Student: The target is a DUF5634 family protein from the Bacillus cereus group: MTTGIFFRMSVIRNDLDRFTQAMKERYNCRVVTYISESIDGESVHMGYSVSNSAGVFQVLMPYEKNERKEYAVVDNTWSVNHIQTGEVTDGYKTLGQAMEYISSKDVK

The starting minibinder is: PSEKEIFREIMFRVLQEEPEILRKLQSIESFDGGMEALRDIGKKYGLNGLSSEDIEDVLFDVQPMLMANPNN

Folding the sequences together gives this model.
């Protein structure tokens, strides 16, 4: 169910490196990249790709995309997909909660 | 709820329902500019106790929405 106004997606190029560095420092992860779009029909997922000693995790929030390439948030929660195992966990109400889960998998 | 939780809820709501605010935030070209803009919105809603970490966490939460461009 759509929770807001559809909007168009783009990438803020000029400071993406600063964003990813801030995320690395805040959440103590080794690599952060932005996932701008993953399309299957009218559904897309956007968020981040994060890695640590346990592998690569995709942290995603679901969006709807309309015919004008505008997006609306479908569900205001994050999911985590662990690429190496294919395990998916969801229901994280904040990015921080998802990142705490990911950090719990790291070997320190 | 904490000020951070209230702020997160406010930000998701206003970015979905107030296109003028979304467009203003989307025009910001720096991370630090985004932080200041979010702090200003928090103050508008009476949330004066947000730490820089609180603002950062909410910025990361809403960043995918801020990267959208309604005009190409």
């Amino acid at each position: 169910m759509t929770t807001g106004i559809f909007f168009r997606m783009s990438v803020i190029r000029n400071d993406l490196d600063r964003f990813t560095q801030a995320m690395k420092e805040r959440y103590n992860c080794r690599v952060v990249t932005y996932i701008s779009e993953s399309i299957d029909g009218e559904s897309v997922h956007m968020g981040y790709s994060v890695s640590n000693s346990a592998g690569v995790f995709q942290v995603l929030m679901p969006y709807e995309k309309n015919e004008r390439k505008e997006y609306a948030v479908v569900d205001n929660t994050w999911s985590v997909n662990h690429i190496q195992t294919g395990e998916v966990t969801d229901g994280y109400k904040t990015l921080g909660q998802a990142m705490e889960y990911i950090s719990s998998k790291d070997v320190k | 709820p904490s000020e951070k939780e209230i702020f997160r809820e406010i930000m998701f709501r206003v970015l979905q329902e107030e296109p003028e605010i979304l467009r203003k935030l989307q025009s910001i070209e720096s991370f630090d500019g985004g932080m200041e803009a979010l702090r200003d919105i928090g103050k508008k809603y009476g949330l004066n106790g947000l730490s820089s970490e609180d603002i950062e966490d909410v910025l990361f939460d809403v960043q995918p929405m801020l990267m959208a461009n309604p005009n190409n």

What does the site look like?

Tutor: Binder helix 4 lays Phe60 against the target's Phe19, Ala22, Met23, Arg26 and Tyr27, while binder Asp61 hydrogen-bonds to target Trp78. From helix 1, binder Arg8 and Phe12 reach the area around target Lys93 and Met61. All structures and binding outcomes here are computed predictions, not experimental findings.

Student: Round 1 makes the binder mutations Q16S and M65R. Is that predicted to improve on the reference, our best design so far?

Tutor: No, it is a step backward. Binder Gln16 and Met65 both rest on target Val73, with Met65 also meeting target Tyr63, and the variant cannot be placed reliably. Arginine's charge may suit this nonpolar patch poorly, but either mutation could be responsible.

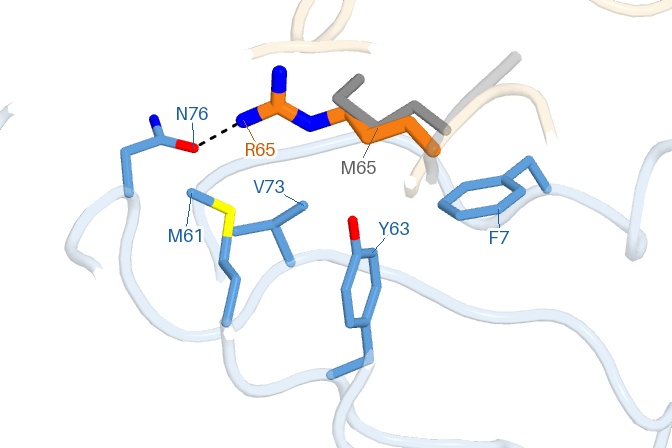
M65R is shown near target Tyr63 and Val73, with the old side chain gray, the new one orange and target residues blue. The close-ups each come from a single predicted structure, whose polar contacts are dashed; the text follows the consensus of the predictions, so the two can differ.

Student: Is predicted binding worse or better with P70A?

Tutor: Better, so it becomes the reference. Either residue only grazes target Arg8, but binder Met65 and Asn69 gain hydrogen bonds to target Tyr63 and Tyr71, while binder Gln16 leaves target Val73. Removing proline may let the end of helix 4 settle.

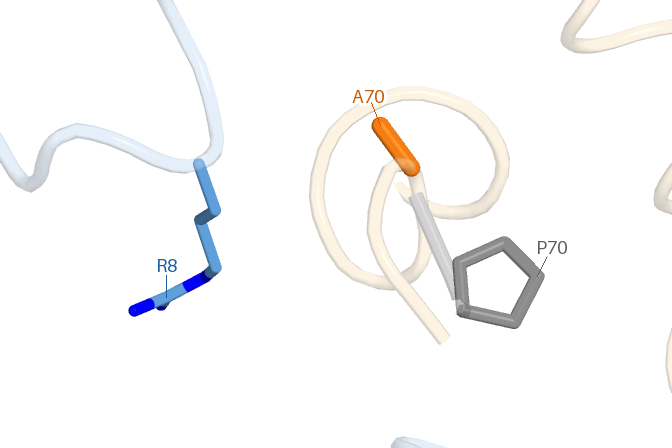
P70A is shown beside target Arg8, with the old binder laid onto the new pose.

Student: Would you tag F31H with D61E as better, worse or a tie?

Tutor: Better in the model, and both carry forward. Binder position 31, in helix 3, gives up contact with target Arg18, Phe19 and Ala22. Binder Glu61 keeps the hydrogen bonds to target Trp78 and the Leu95 backbone, and now also nestles against those residues and Thr94. Its extra reach plausibly helps, though neither mutation is isolated.

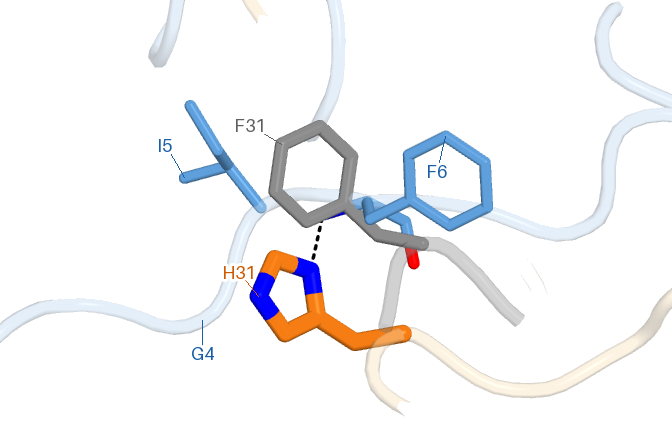
F31H is shown with target Gly4, Ile5 and Phe6, with the old binder laid onto the new pose.

Student: How do you rate H31Y, F60L and Q63N in round 4?

Tutor: Harmful, by prediction. Binder Tyr31 reaches target Asp15 and Arg18, but binder Leu60 loses target Ala22, Arg26 and Tyr27, and binder Asn63 loses target Phe19. The smaller side chains probably cover this helical face less well.

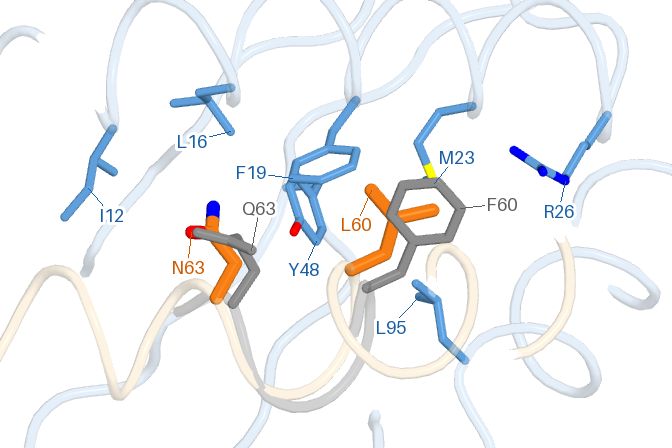
F60L and Q63N are shown with target Phe19, Met23, Arg26 and Tyr48.

Student: Is F12W deleterious to binding?

Tutor: Yes, it is predicted to be. Binder Trp12 still touches target Met61, Val73 and Asn76, and adds a hydrogen bond to Asn76. However, binder Arg8 loses its bond to target Asn76, binder Glu61 its bond to target Trp78, and binder Met65 its contact with target Val73. The larger ring seems to unsettle its neighbors.

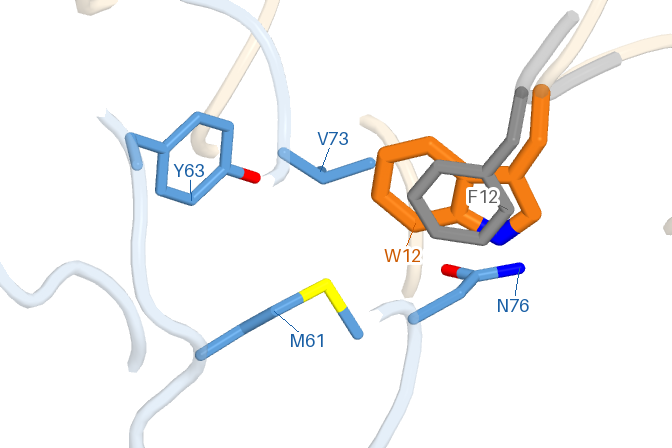
F12W is shown among target Met61, Tyr63, Val73 and Asn76.

Student: Are R8D and A70L together predicted to improve on the reference?

Tutor: No, they are a large step backward. Binder Arg8 hydrogen-bonds to the target backbone at Asn76 and Lys93, whereas aspartate only skims the surface, and the binder shifts. Binder position 70 has no lasting contact either way, so suspicion falls on R8D.

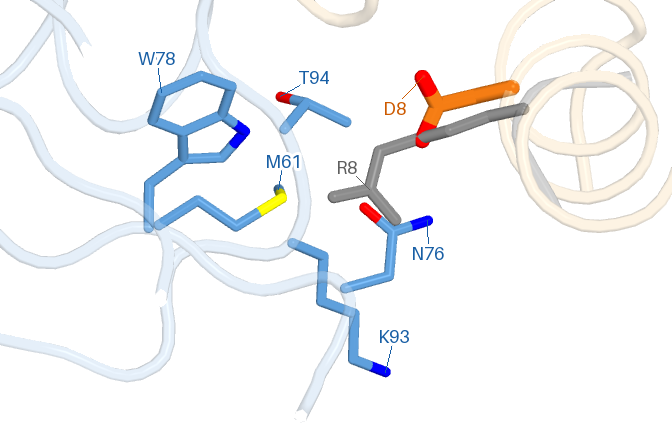
R8D is shown with target Asn76, Lys93 and Thr94.

Student: Is modelled binding worse or better with R8D and A70S?

Tutor: Far worse. No dependable placement emerges for this variant, which again lacks the arginine that bonds to the target backbone. Both a polar and a nonpolar residue at binder position 70 fare badly alongside R8D, pointing to the shared mutation.

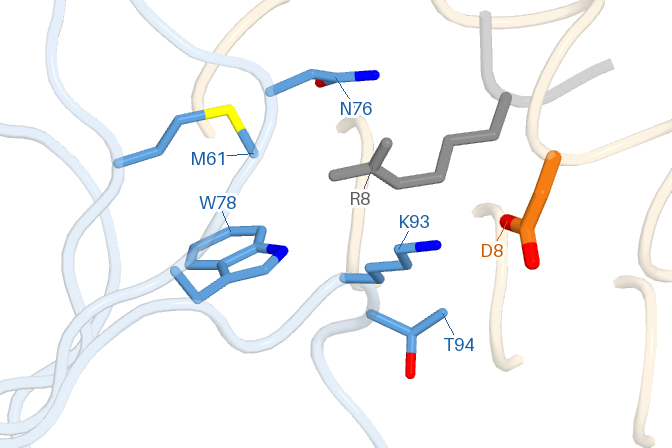
R8D is shown near target Met61, Asn76, Trp78 and Lys93.

Student: Round 8 combines F12Y, S30L and E61N. Better, worse or a tie?

Tutor: Much worse, the model says. Binder Leu30, in a loop, gains target Asp15 and Phe19, but binder Tyr12 loses target Val73 and the pose moves. Binder Asn61 keeps glutamate's hydrogen bonds without its close fit, hinting that the fit matters, though the blame cannot be divided.

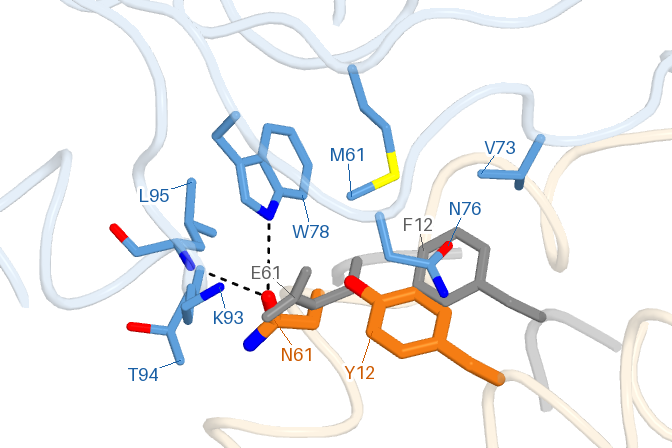
E61N and F12Y are shown with target Met61, Val73, Trp78 and Leu95.

Student: How do you rate L25V?

Tutor: Most likely neutral for predicted binding, so the reference stays. Neither side chain at this helix 2 position holds a target contact. Binder Met65 slips off target Val73 without evident cost.

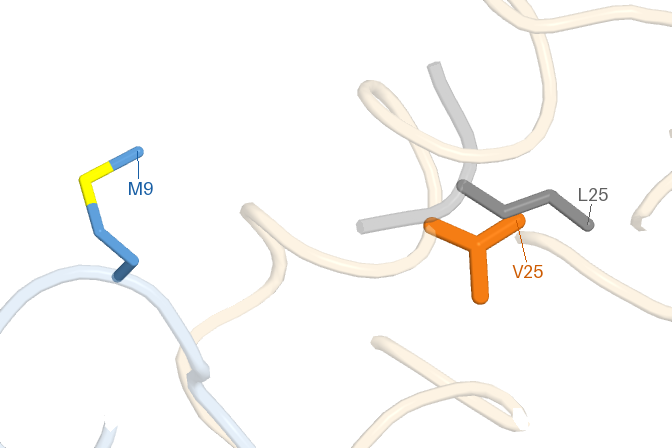
L25V is shown with target Met9.

Student: Is E61R with N71A deleterious?

Tutor: Yes, severely so in the prediction. No reliable bound arrangement is found. Binder Asn71 has no stable contact in the reference, whereas binder Glu61 engages target Trp78 and the Leu95 backbone. Arginine is longer, positive and a hydrogen-bond donor, so it probably cannot replace that acceptor.

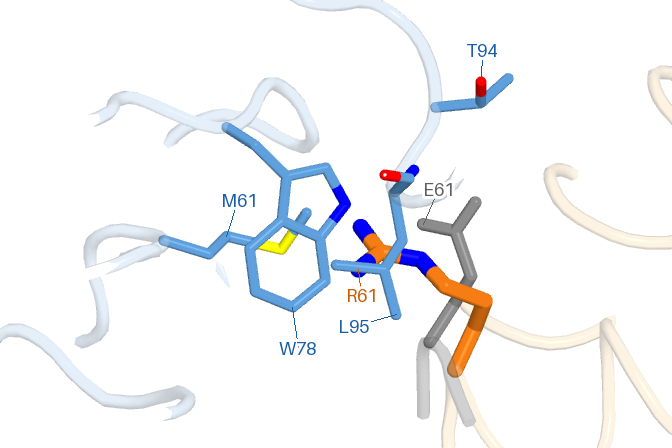
E61R is shown near target Trp78, Thr94 and Leu95, with the variant laid onto the earlier pose.

Student: Is round 11, E61D with M65F, predicted to be an improvement?

Tutor: No, it is a major setback. The variant cannot be placed with confidence. It shortens the acid facing target Trp78 and puts a rigid ring where methionine meets target Tyr63 and Val73. The starting design does dock with aspartate, so the combination may be the trouble.

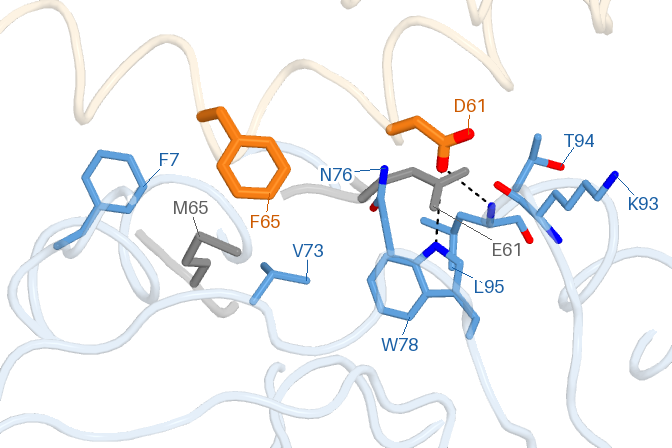
E61D and M65F are shown with target Val73, Trp78 and Leu95.

Student: Is binding expected to be worse or better with R8I and N72Y?

Tutor: Worse. Binder Ile8 leans on target Thr94, but its side chain cannot make arginine's hydrogen bonds. At the binder's tail, Tyr72 loses asparagine's bond to the target Lys69 backbone, and the pose shifts. Either loss could contribute.

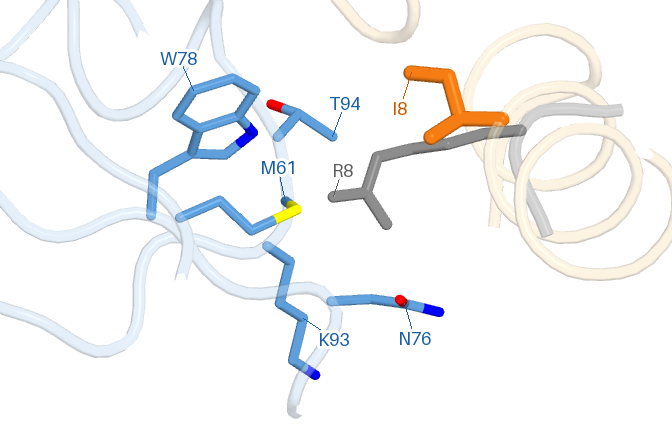
R8I is shown beside target Asn76, Lys93 and Thr94.

Student: Which tag fits Q26M, I28M and M65D: better, worse or tie?

Tutor: Worse, by a wide predicted margin. The model finds no trustworthy pose. Binder Gln26 and Ile28 have no firm contacts in the reference, so the likeliest cause is replacing methionine with a short, charged side chain beside target Tyr63 and Val73.

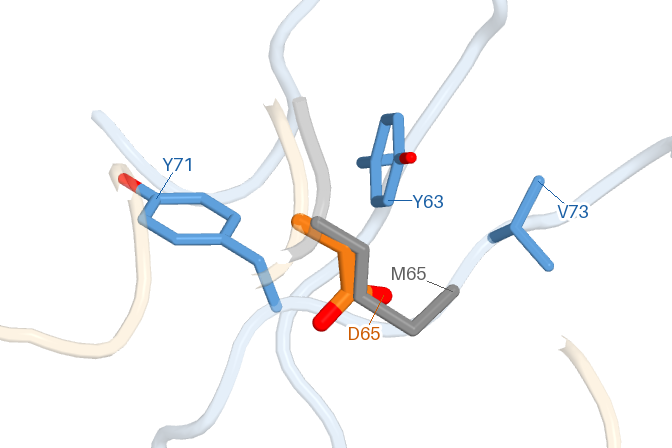
M65D is shown with target Tyr63, Tyr71 and Val73.

Student: Is R8D alone deleterious?

Tutor: Yes, the predicted harm is large. This mutation by itself leaves the binder without a convincing pose, so it could account for rounds 6 and 7. Backbone carbonyls at target Asn76 and Lys93 presumably favor a long hydrogen-bond donor, and aspartate is a short acceptor.

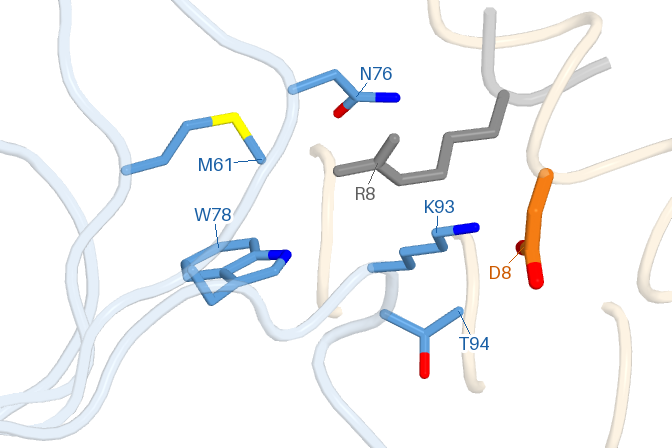
R8D is shown among target Asn76, Trp78, Lys93 and Thr94.

Student: How do you rate Q26L with M65F?

Tutor: Harmful, according to the model. Binder Leu26 gains target Val11, and binder Phe65 retains target Tyr63 and Val73. Elsewhere, binder Gln16 and Asn69 lose their packing against target Ala72 and Glu70. These mixed changes do not clearly explain the result.

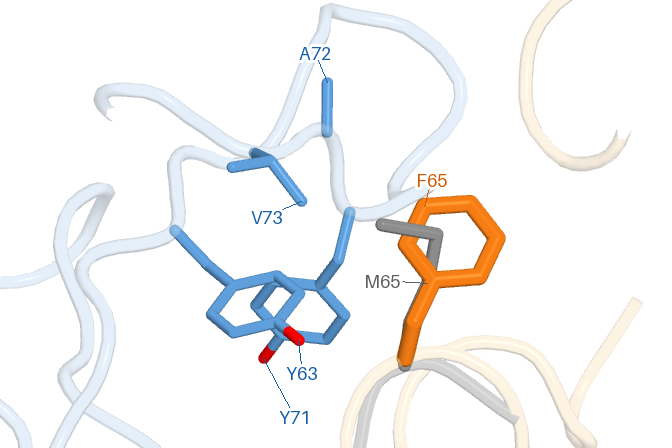
M65F is shown with target Tyr63, Tyr71, Ala72 and Val73.

Student: Is Q16N with G34L predicted to improve on the reference?

Tutor: Yes, and both are kept. Binder Asn16 preserves the hydrogen bonds with target Arg68 and Val73 and the contact with target Ala72, but no longer presses against Val73. Binder position 34, in helix 3, has no persistent contact before or after. Replacing glycine may steady that helix, but the contacts leave the gain unexplained.

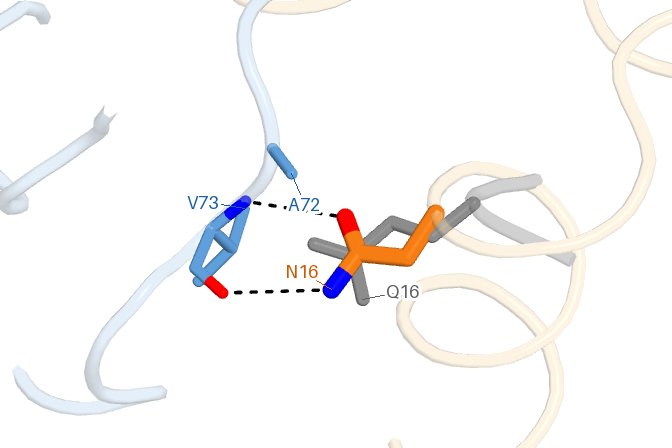
Q16N is shown beside target Ala72 and Val73.

Student: Is predicted binding worse or better with E29D, E53R and Q63M?

Tutor: Better, and all three carry forward. Binder loop residue 29 trades contact with target Val11 for hydrogen bonds to target Asn14. Binder Met63 keeps target Phe19, offering it a greasier partner. These may outweigh placing binder Arg53 near the like-charged target Arg26, but no mutation can be credited separately.

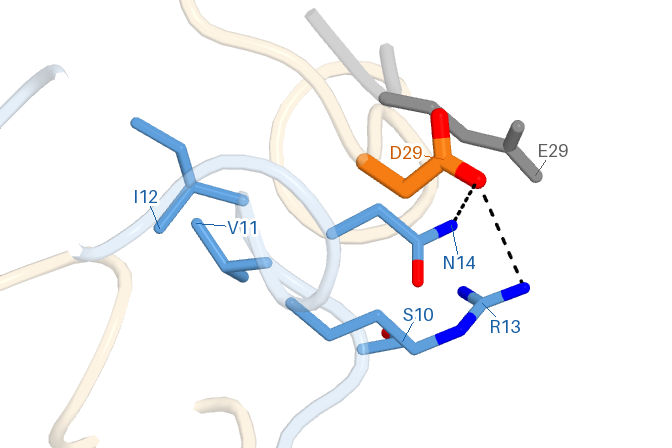
E29D is shown with target Val11, Ile12, Arg13 and Asn14.

Student: Which design is best overall?

Tutor: That one, which is predicted to bind far better than the start and has a confidently modelled interface. It carries Q16N, E29D, F31H, G34L, E53R, D61E, Q63M and P70A: PSEKEIFREIMFRVLNEEPEILRKLQSIDSHDGLMEALRDIGKKYGLNGLSSRDIEDVLFEVMPMLMANANN

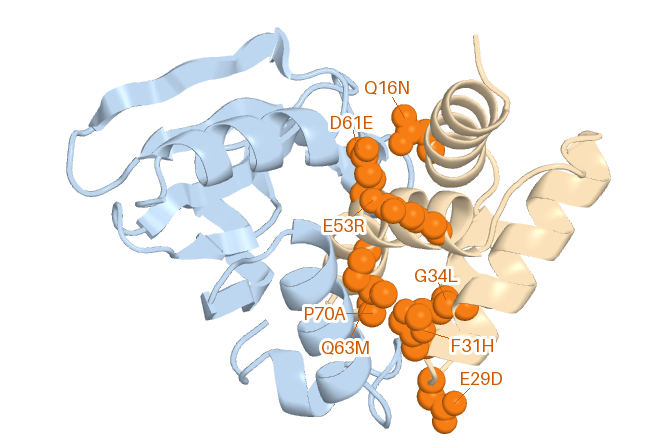
The whole final complex is shown with the target pale blue, the binder pale orange and side chains that differ from the start as orange spheres.

Student: What does this target want from a binder?

Tutor: The predictions most directly favor binder Arg8, bonding to the target backbone at Asn76 and Lys93, phenylalanine over tryptophan at binder position 12, and alanine over proline at 70. Combined mutations suggest that helix 4 needs a broad aromatic Phe60 across target Phe19 through Tyr27, an acceptor with Glu61's reach at target Trp78 and Leu95, and a flexible, nonpolar Met65 against target Tyr63 and Val73.

On the binder, the predictions argue against aspartate at 8 and, less directly, against a charge or ring at 65, a smaller side chain at 60, and a shorter or positive one at 61.